# Mutating a minibinder against aphid tryptophan 2,3-dioxygenase

A tryptophan in a loop is the most distinctive residue of this site on tryptophan 2,3-dioxygenase from Acyrthosiphon pisum. The rest is largely a hydrophobic helical surface with charged edges. The binder has 70 residues. All structures and binding effects here come from computational prediction, and none is measured.

Target: MSCINGKDRVNDQQNNRRCKQNVIAANGYADYLQLDKLLDSQTMLSKQNGRVSYDEHLFIVTHQAYELWFKQILFEMDIVCKLLSANLWNNEHEMFNILKRLGRISSIIKVSLYKYR

Starting binder: QEPRLSSRRAERLVKRVTSEDISDESLEKLLSEKFGGVDEDAARKLIKKLSKKDSEIKIVLVILIAEMKN

Each design mutates the incumbent, the best binder so far, and is compared with it. Mutated residues always belong to the binder.

## 1. L31->R

L31, in helix 2, lies against the target's loop tryptophan, W89. The probable effect of L31->R is a large impairment, and the mutation is dropped. No reliable pose emerges. A charged, flexible arginine likely cannot replace the leucine's hydrophobic fit against the ring.

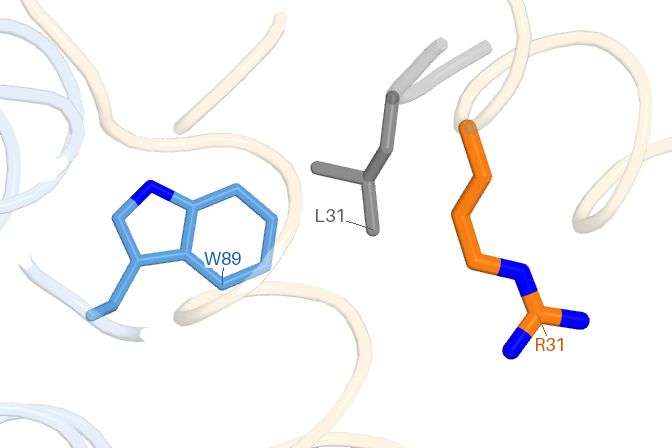
L31->R laid onto the earlier pose near target W89, with the old side chain gray, the new one orange and target residues blue. Each close-up shows one of several predicted models, with close polar atoms joined by dashes; the text counts only contacts that most of the models share.

## 2. A10->K

A10, in helix 1, touches target F70. With A10->K, the binder is predicted to grip far worse, and alanine stays. The complex cannot be modelled with confidence. A long, charged side chain may not fit where a methyl group meets the aromatic ring.

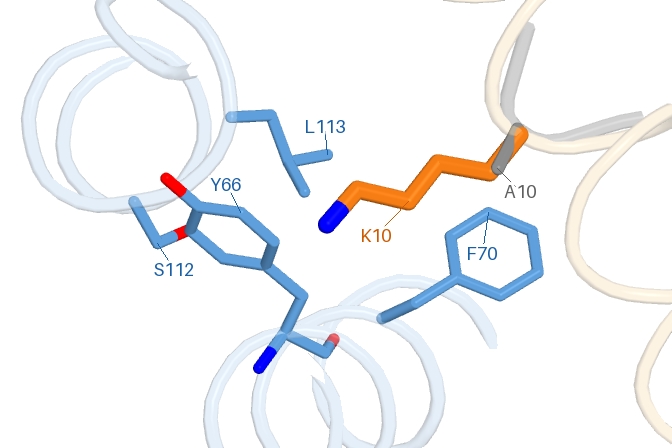
A10->K laid onto the earlier pose, with target Y66, F70, S112 and L113.

## 3. V14->R

V14, one turn along helix 1, contacts target L113. The predicted change in binding for V14->R is a large decrease, so valine is retained. Again no dependable pose results, plausibly because arginine brings bulk and charge into a hydrophobic patch.

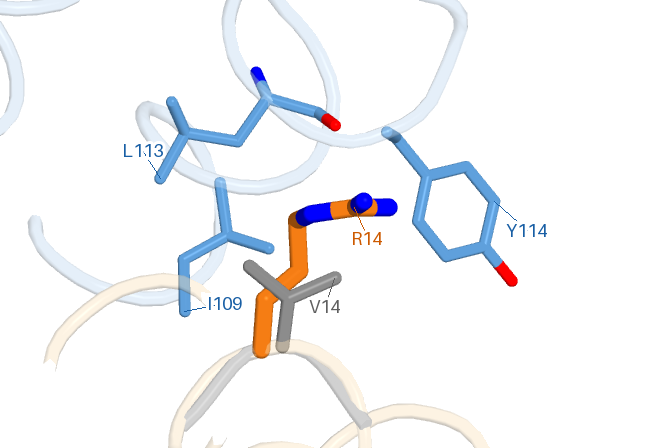
V14->R laid onto the earlier pose, with target I109, L113 and Y114.

## 4. D54->S and E67->R

Binder D54, in a loop, forms a hydrogen bond to target S106 and a salt bridge with target K110. Binder E67, in helix 4, only grazes target M77. The pair probably impairs binding severely and is rejected. The binder has no trustworthy placement. Serine cannot keep the salt bridge, but the charge reversal at position 67 could also be responsible.

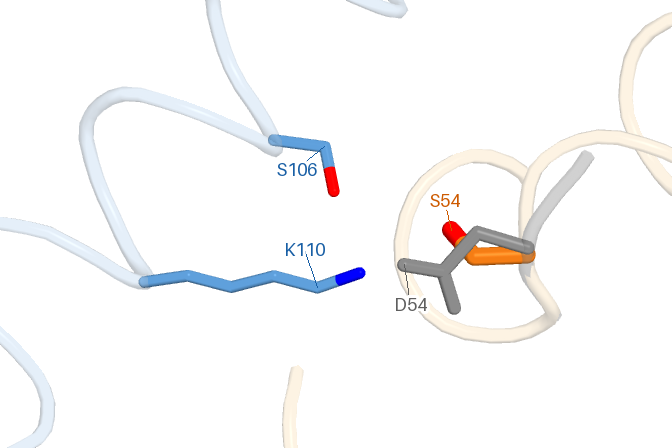
D54->S laid onto the earlier pose, with target S106 and K110.

## 5. S6->Y and M68->L

S6, in helix 1, has no stable target contact, while M68, just beyond helix 4, touches target C81 and S85. With both mutations, the predicted grip is about the same, and the incumbent stands. Y6 lies against target E67, F70, K71 and L74 and makes a backbone hydrogen bond to that glutamate. L68 keeps only C81. A gain at one end may offset a loss at the other.

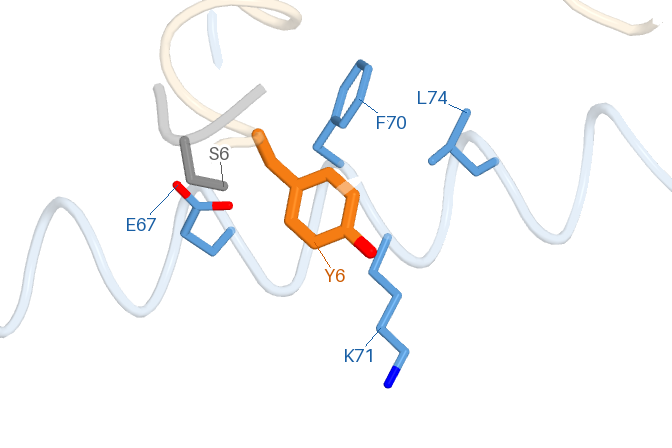
S6->Y, with target E67, F70, K71 and L74.

## 6. L64->I

L64, in helix 4, rests on target M77 and V80. Predicted binding increases with L64->I, and this design becomes the incumbent. I64 keeps both partners and adds C81, suggesting that branching nearer the backbone suits this nonpolar surface. Elsewhere, binder R9 gains target F70 and binder A10 gains Y116, while binder A42 leaves N90.

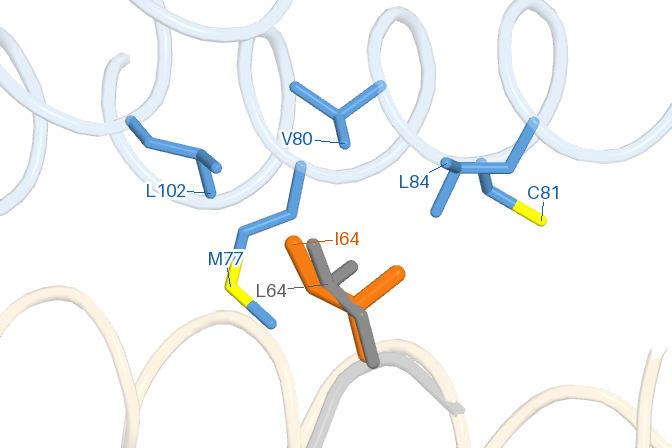
L64->I, with target M77, V80, C81, L84 and L102.

## 7. D54->E

In the incumbent, D54 forms a salt bridge with target K110. A large impairment is the probable result of D54->E, which is discarded. E54 finds no lasting partner and the pose shifts, costing binder A10, L13 and A42 their contacts with target Y116, I109 and W89, respectively. Since the charge is unchanged, the length of aspartate appears to matter.

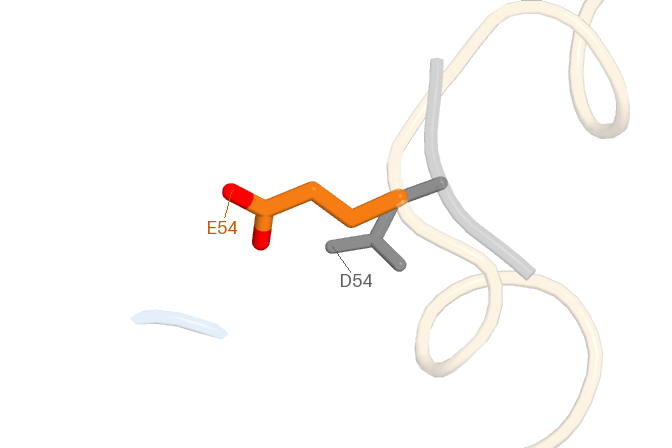
D54->E, with the old binder laid onto the new pose and no target residue close enough to draw.

## 8. L46->V

L46, in helix 3, contacts target M95 and L99. With L46->V, the binder is expected to hold about as well, and the incumbent is unchanged. V46 keeps M95 and trades L99 for W89, while contacts along helix 1 rearrange. The smaller side chain is apparently tolerated because it still finds hydrophobic partners.

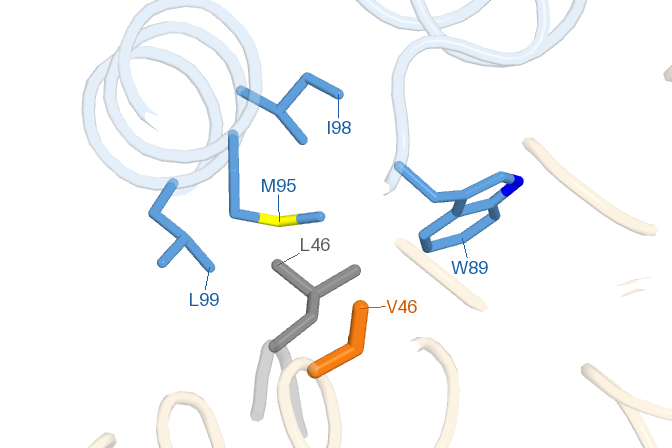
L46->V, with target W89, M95, I98 and L99.

## 9. K15->M

K15, in helix 1, makes only glancing contact with target Y116 and R117. Essentially no change in binding is predicted for K15->M, and it is not adopted. M15 settles against Y116, and helix 1 gains some contacts while losing others. Extra nonpolar contact at this edge seems to add little.

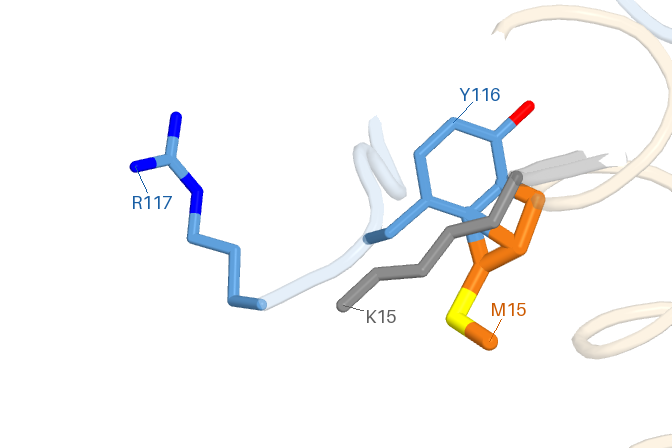
K15->M, with target Y116 and R117.

## 10. E11->N

E11, also in helix 1, lies against target Y116. E11->N is probably a wash, so glutamate remains. N11 still touches the tyrosine, although binder A10 loses Y116 and binder A42 loses W89. The contact at position 11 appears not to need a negative charge.

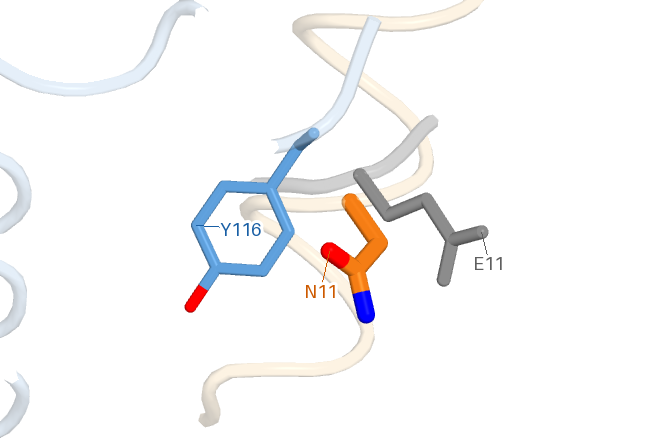
E11->N, with target Y116.

## 11. F35->K and E67->Y

F35, in the loop after helix 2, contacts target L84 and W89, and binder E67 just brushes target M77. With both mutations, the modelled grip is far worse, and neither is kept. K35 makes no persistent contact, and Y67 only skims target C81. Losing the phenyl ring beside W89 is the likelier cause, although the two mutations are not separated.

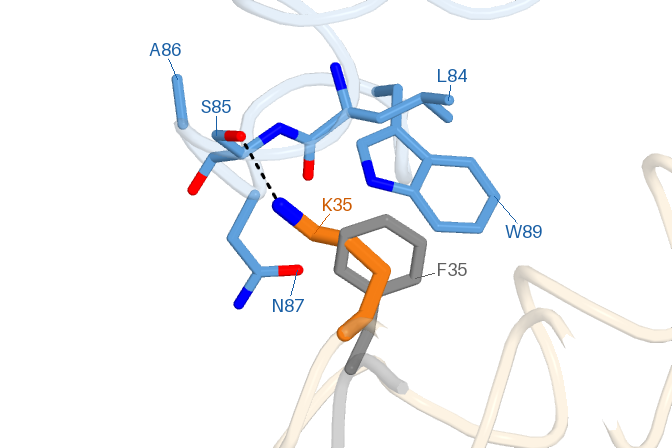
F35->K, with target L84, S85, A86, N87 and W89.

## 12. A43->K

A43, in helix 3, has no consistent target contact in the incumbent. The computed change in binding for A43->K is an increase, and the mutation joins L64->I in the new incumbent. K43 reaches target W89, probably laying its methylene chain along the ring. Other changes may contribute: binder S7 gains a hydrogen bond to target E67, binder V38 touches N87, and binder E56 forms a salt bridge with R117. Binder L13 loses target I109.

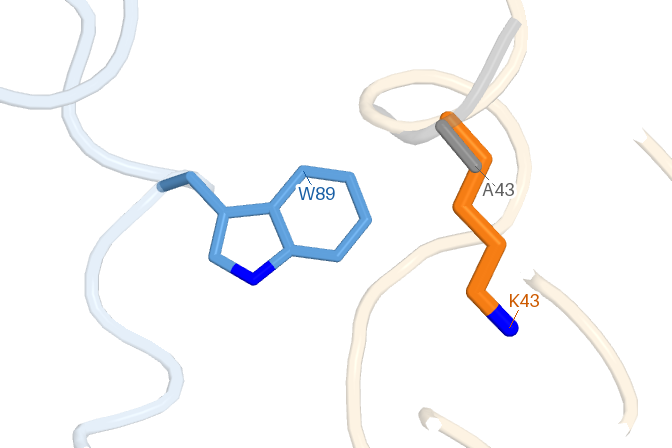
A43->K, with target W89.

## 13. V38->A and K43->E

V38, in the loop before helix 3, touches target N87 and W89, and K43 also lies on W89. The pair is probably neutral for binding and is not carried forward. A38 falls out of contact, E43 still meets W89, and binder D39 gains a hydrogen bond to target N90. Reach may matter more than charge at position 43, although the new bond could mask a loss.

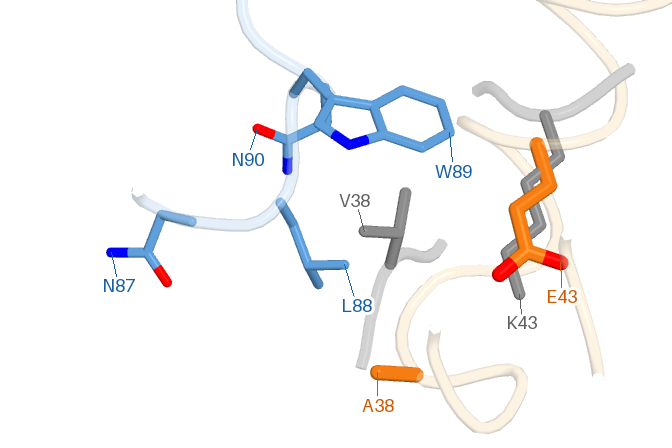
V38->A and K43->E, with target N87, L88, W89 and N90.

## 14. L13->F and E56->M

L13, in helix 1, touches target M77, and E56, in helix 4, forms a salt bridge with target R117. With these mutations, the binder is predicted to grip better, and both enter the incumbent. F13 spans target I73, M77 and I105, while M56 lies along S106, I109 and K110. Binder V14 also gains target F70, though binder V38, I57 and V60 lose contacts. Broader hydrophobic coverage plausibly outweighs the lost salt bridge, but neither mutation can be credited individually.

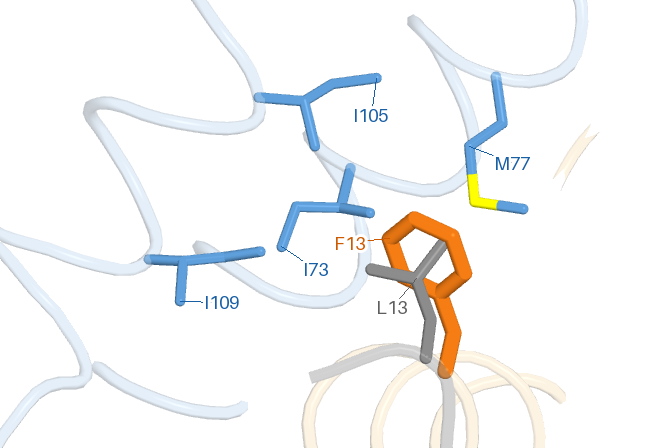
L13->F, with target I73, M77, I105 and I109.

## 15. T18->P

T18, in helix 1, is only marginally in contact with target I109. Predicted binding falls sharply with T18->P, and threonine stays. No credible pose is obtained. Proline lacks the backbone NH needed for helical hydrogen bonding, so it may distort the helix that carries F13, V14 and V17.

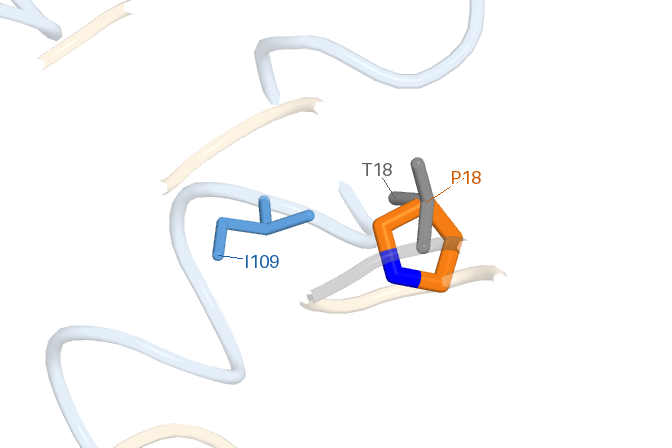
T18->P laid onto the earlier pose, with target I109.

## 16. M68->L

M68 now contacts target C81 and L84. On its own, M68->L is a probable impairment and is rejected. L68 retains only C81. Binder L31 and A42 lose target W89, although binder V38 gains N87 and A42 gains N90. Methionine's longer reach seems useful here. In design 5, S6->Y or the different starting sequence may have hidden this cost.

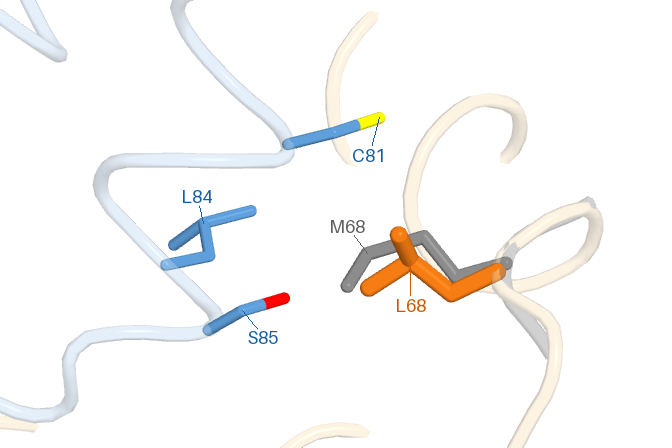
M68->L, with target C81, L84 and S85.

## 17. I57->L

I57, in helix 4, sits against target L102 and G103. With I57->L, the expected grip is weaker, and isoleucine is kept. L57 has the same partners, so the local contacts do not explain the result. Elsewhere, new hydrogen bonds form to target N90 and S106, but binder E11 loses its hydrogen bond to Y116, and binder V14 and A42 lose L113 and W89.

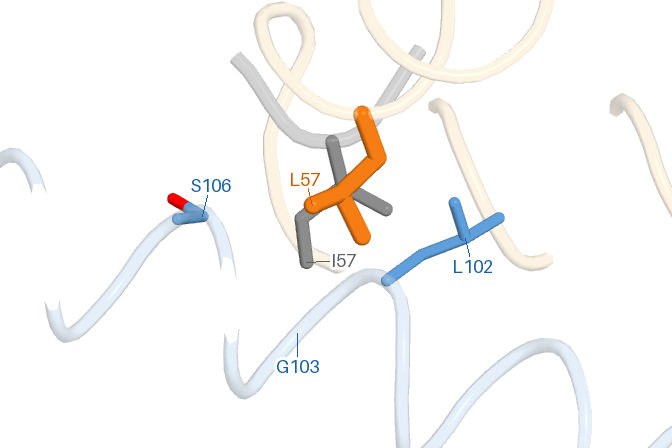
I57->L, with target L102, G103 and S106.

## 18. L31->A

L31 still lies against target W89. The predicted change for L31->A is a large decrease in binding, and the incumbent stands. As with arginine, no reliable pose emerges. Alanine adds no charge, so the shared problem is probably the loss of leucine's hydrophobic bulk, whether against W89 or within the binder's own fold.

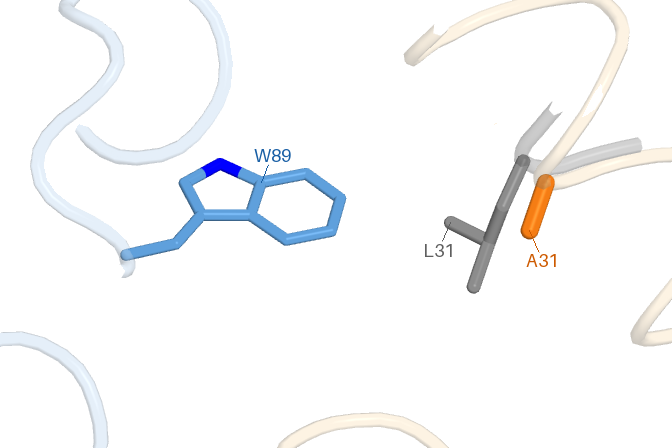
L31->A laid onto the earlier pose, with target W89.

## 19. R9->Q

R9, in helix 1, rests against target L74. R9->Q probably makes little difference and is not adopted. Q9 has no regular partner, and binder S7, A10 and E11 lose contacts. However, binder L5 takes up target F70 and L74, and binder R4 forms a salt bridge with target E67. This end of the binder seems able to compensate by rearranging.

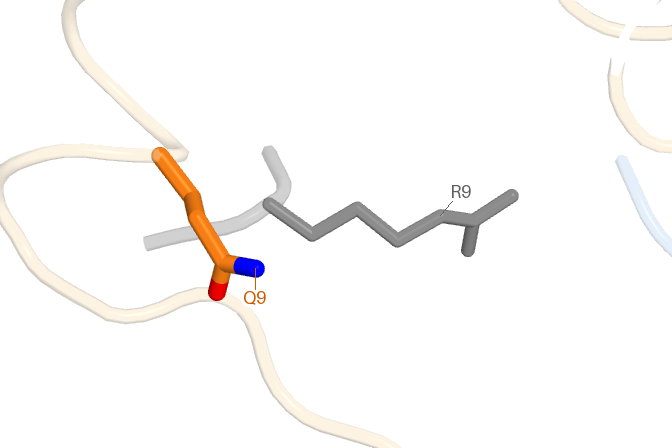
R9->Q, with the old binder laid onto the new pose and no target residue close enough to draw.

## The best design

Design 14 is the best overall, carrying L13->F, A43->K, E56->M and L64->I. It is predicted to bind far better than the starting binder, and its interface is modelled with confidence.

Final binder: QEPRLSSRRAERFVKRVTSEDISDESLEKLLSEKFGGVDEDAKRKLIKKLSKKDSMIKIVLVIIIAEMKN

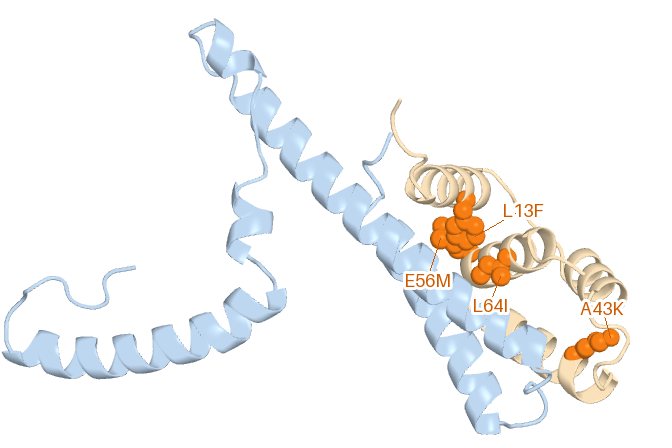
The final complex, with the target pale blue, the binder pale orange and the side chains that differ from the start as orange spheres.

## What the target wants from a binder

The predictions favor surrounding target W89 with nonpolar surface. That means leucine at binder position 31, probably phenylalanine at 35, and a side chain at 43 long enough to reach the ring. Leucine or valine at 46 serves the neighbouring M95.

Along the target's helices, they favor hydrophobic side chains of particular shapes: small A10 against F70, V14 against L113, isoleucine at 57 against L102, isoleucine at 64 against M77 and V80, and methionine at 68 against C81 and L84. F13 and M56, favored as a pair, cover the surface from I73 to I109. Among polar contacts, the clearest preference is aspartate at 54, paired with target K110.

Binder positions 9, 11 and 15 tolerate the substitutions tried, with no predicted gain. The predictions argue against long, charged residues at 10, 14, 31 and probably 35, alanine at 31, and proline at 18. They also disfavor the seemingly conservative D54->E, I57->L and M68->L, which suggests that this site responds to side-chain length and branching as well as chemical class.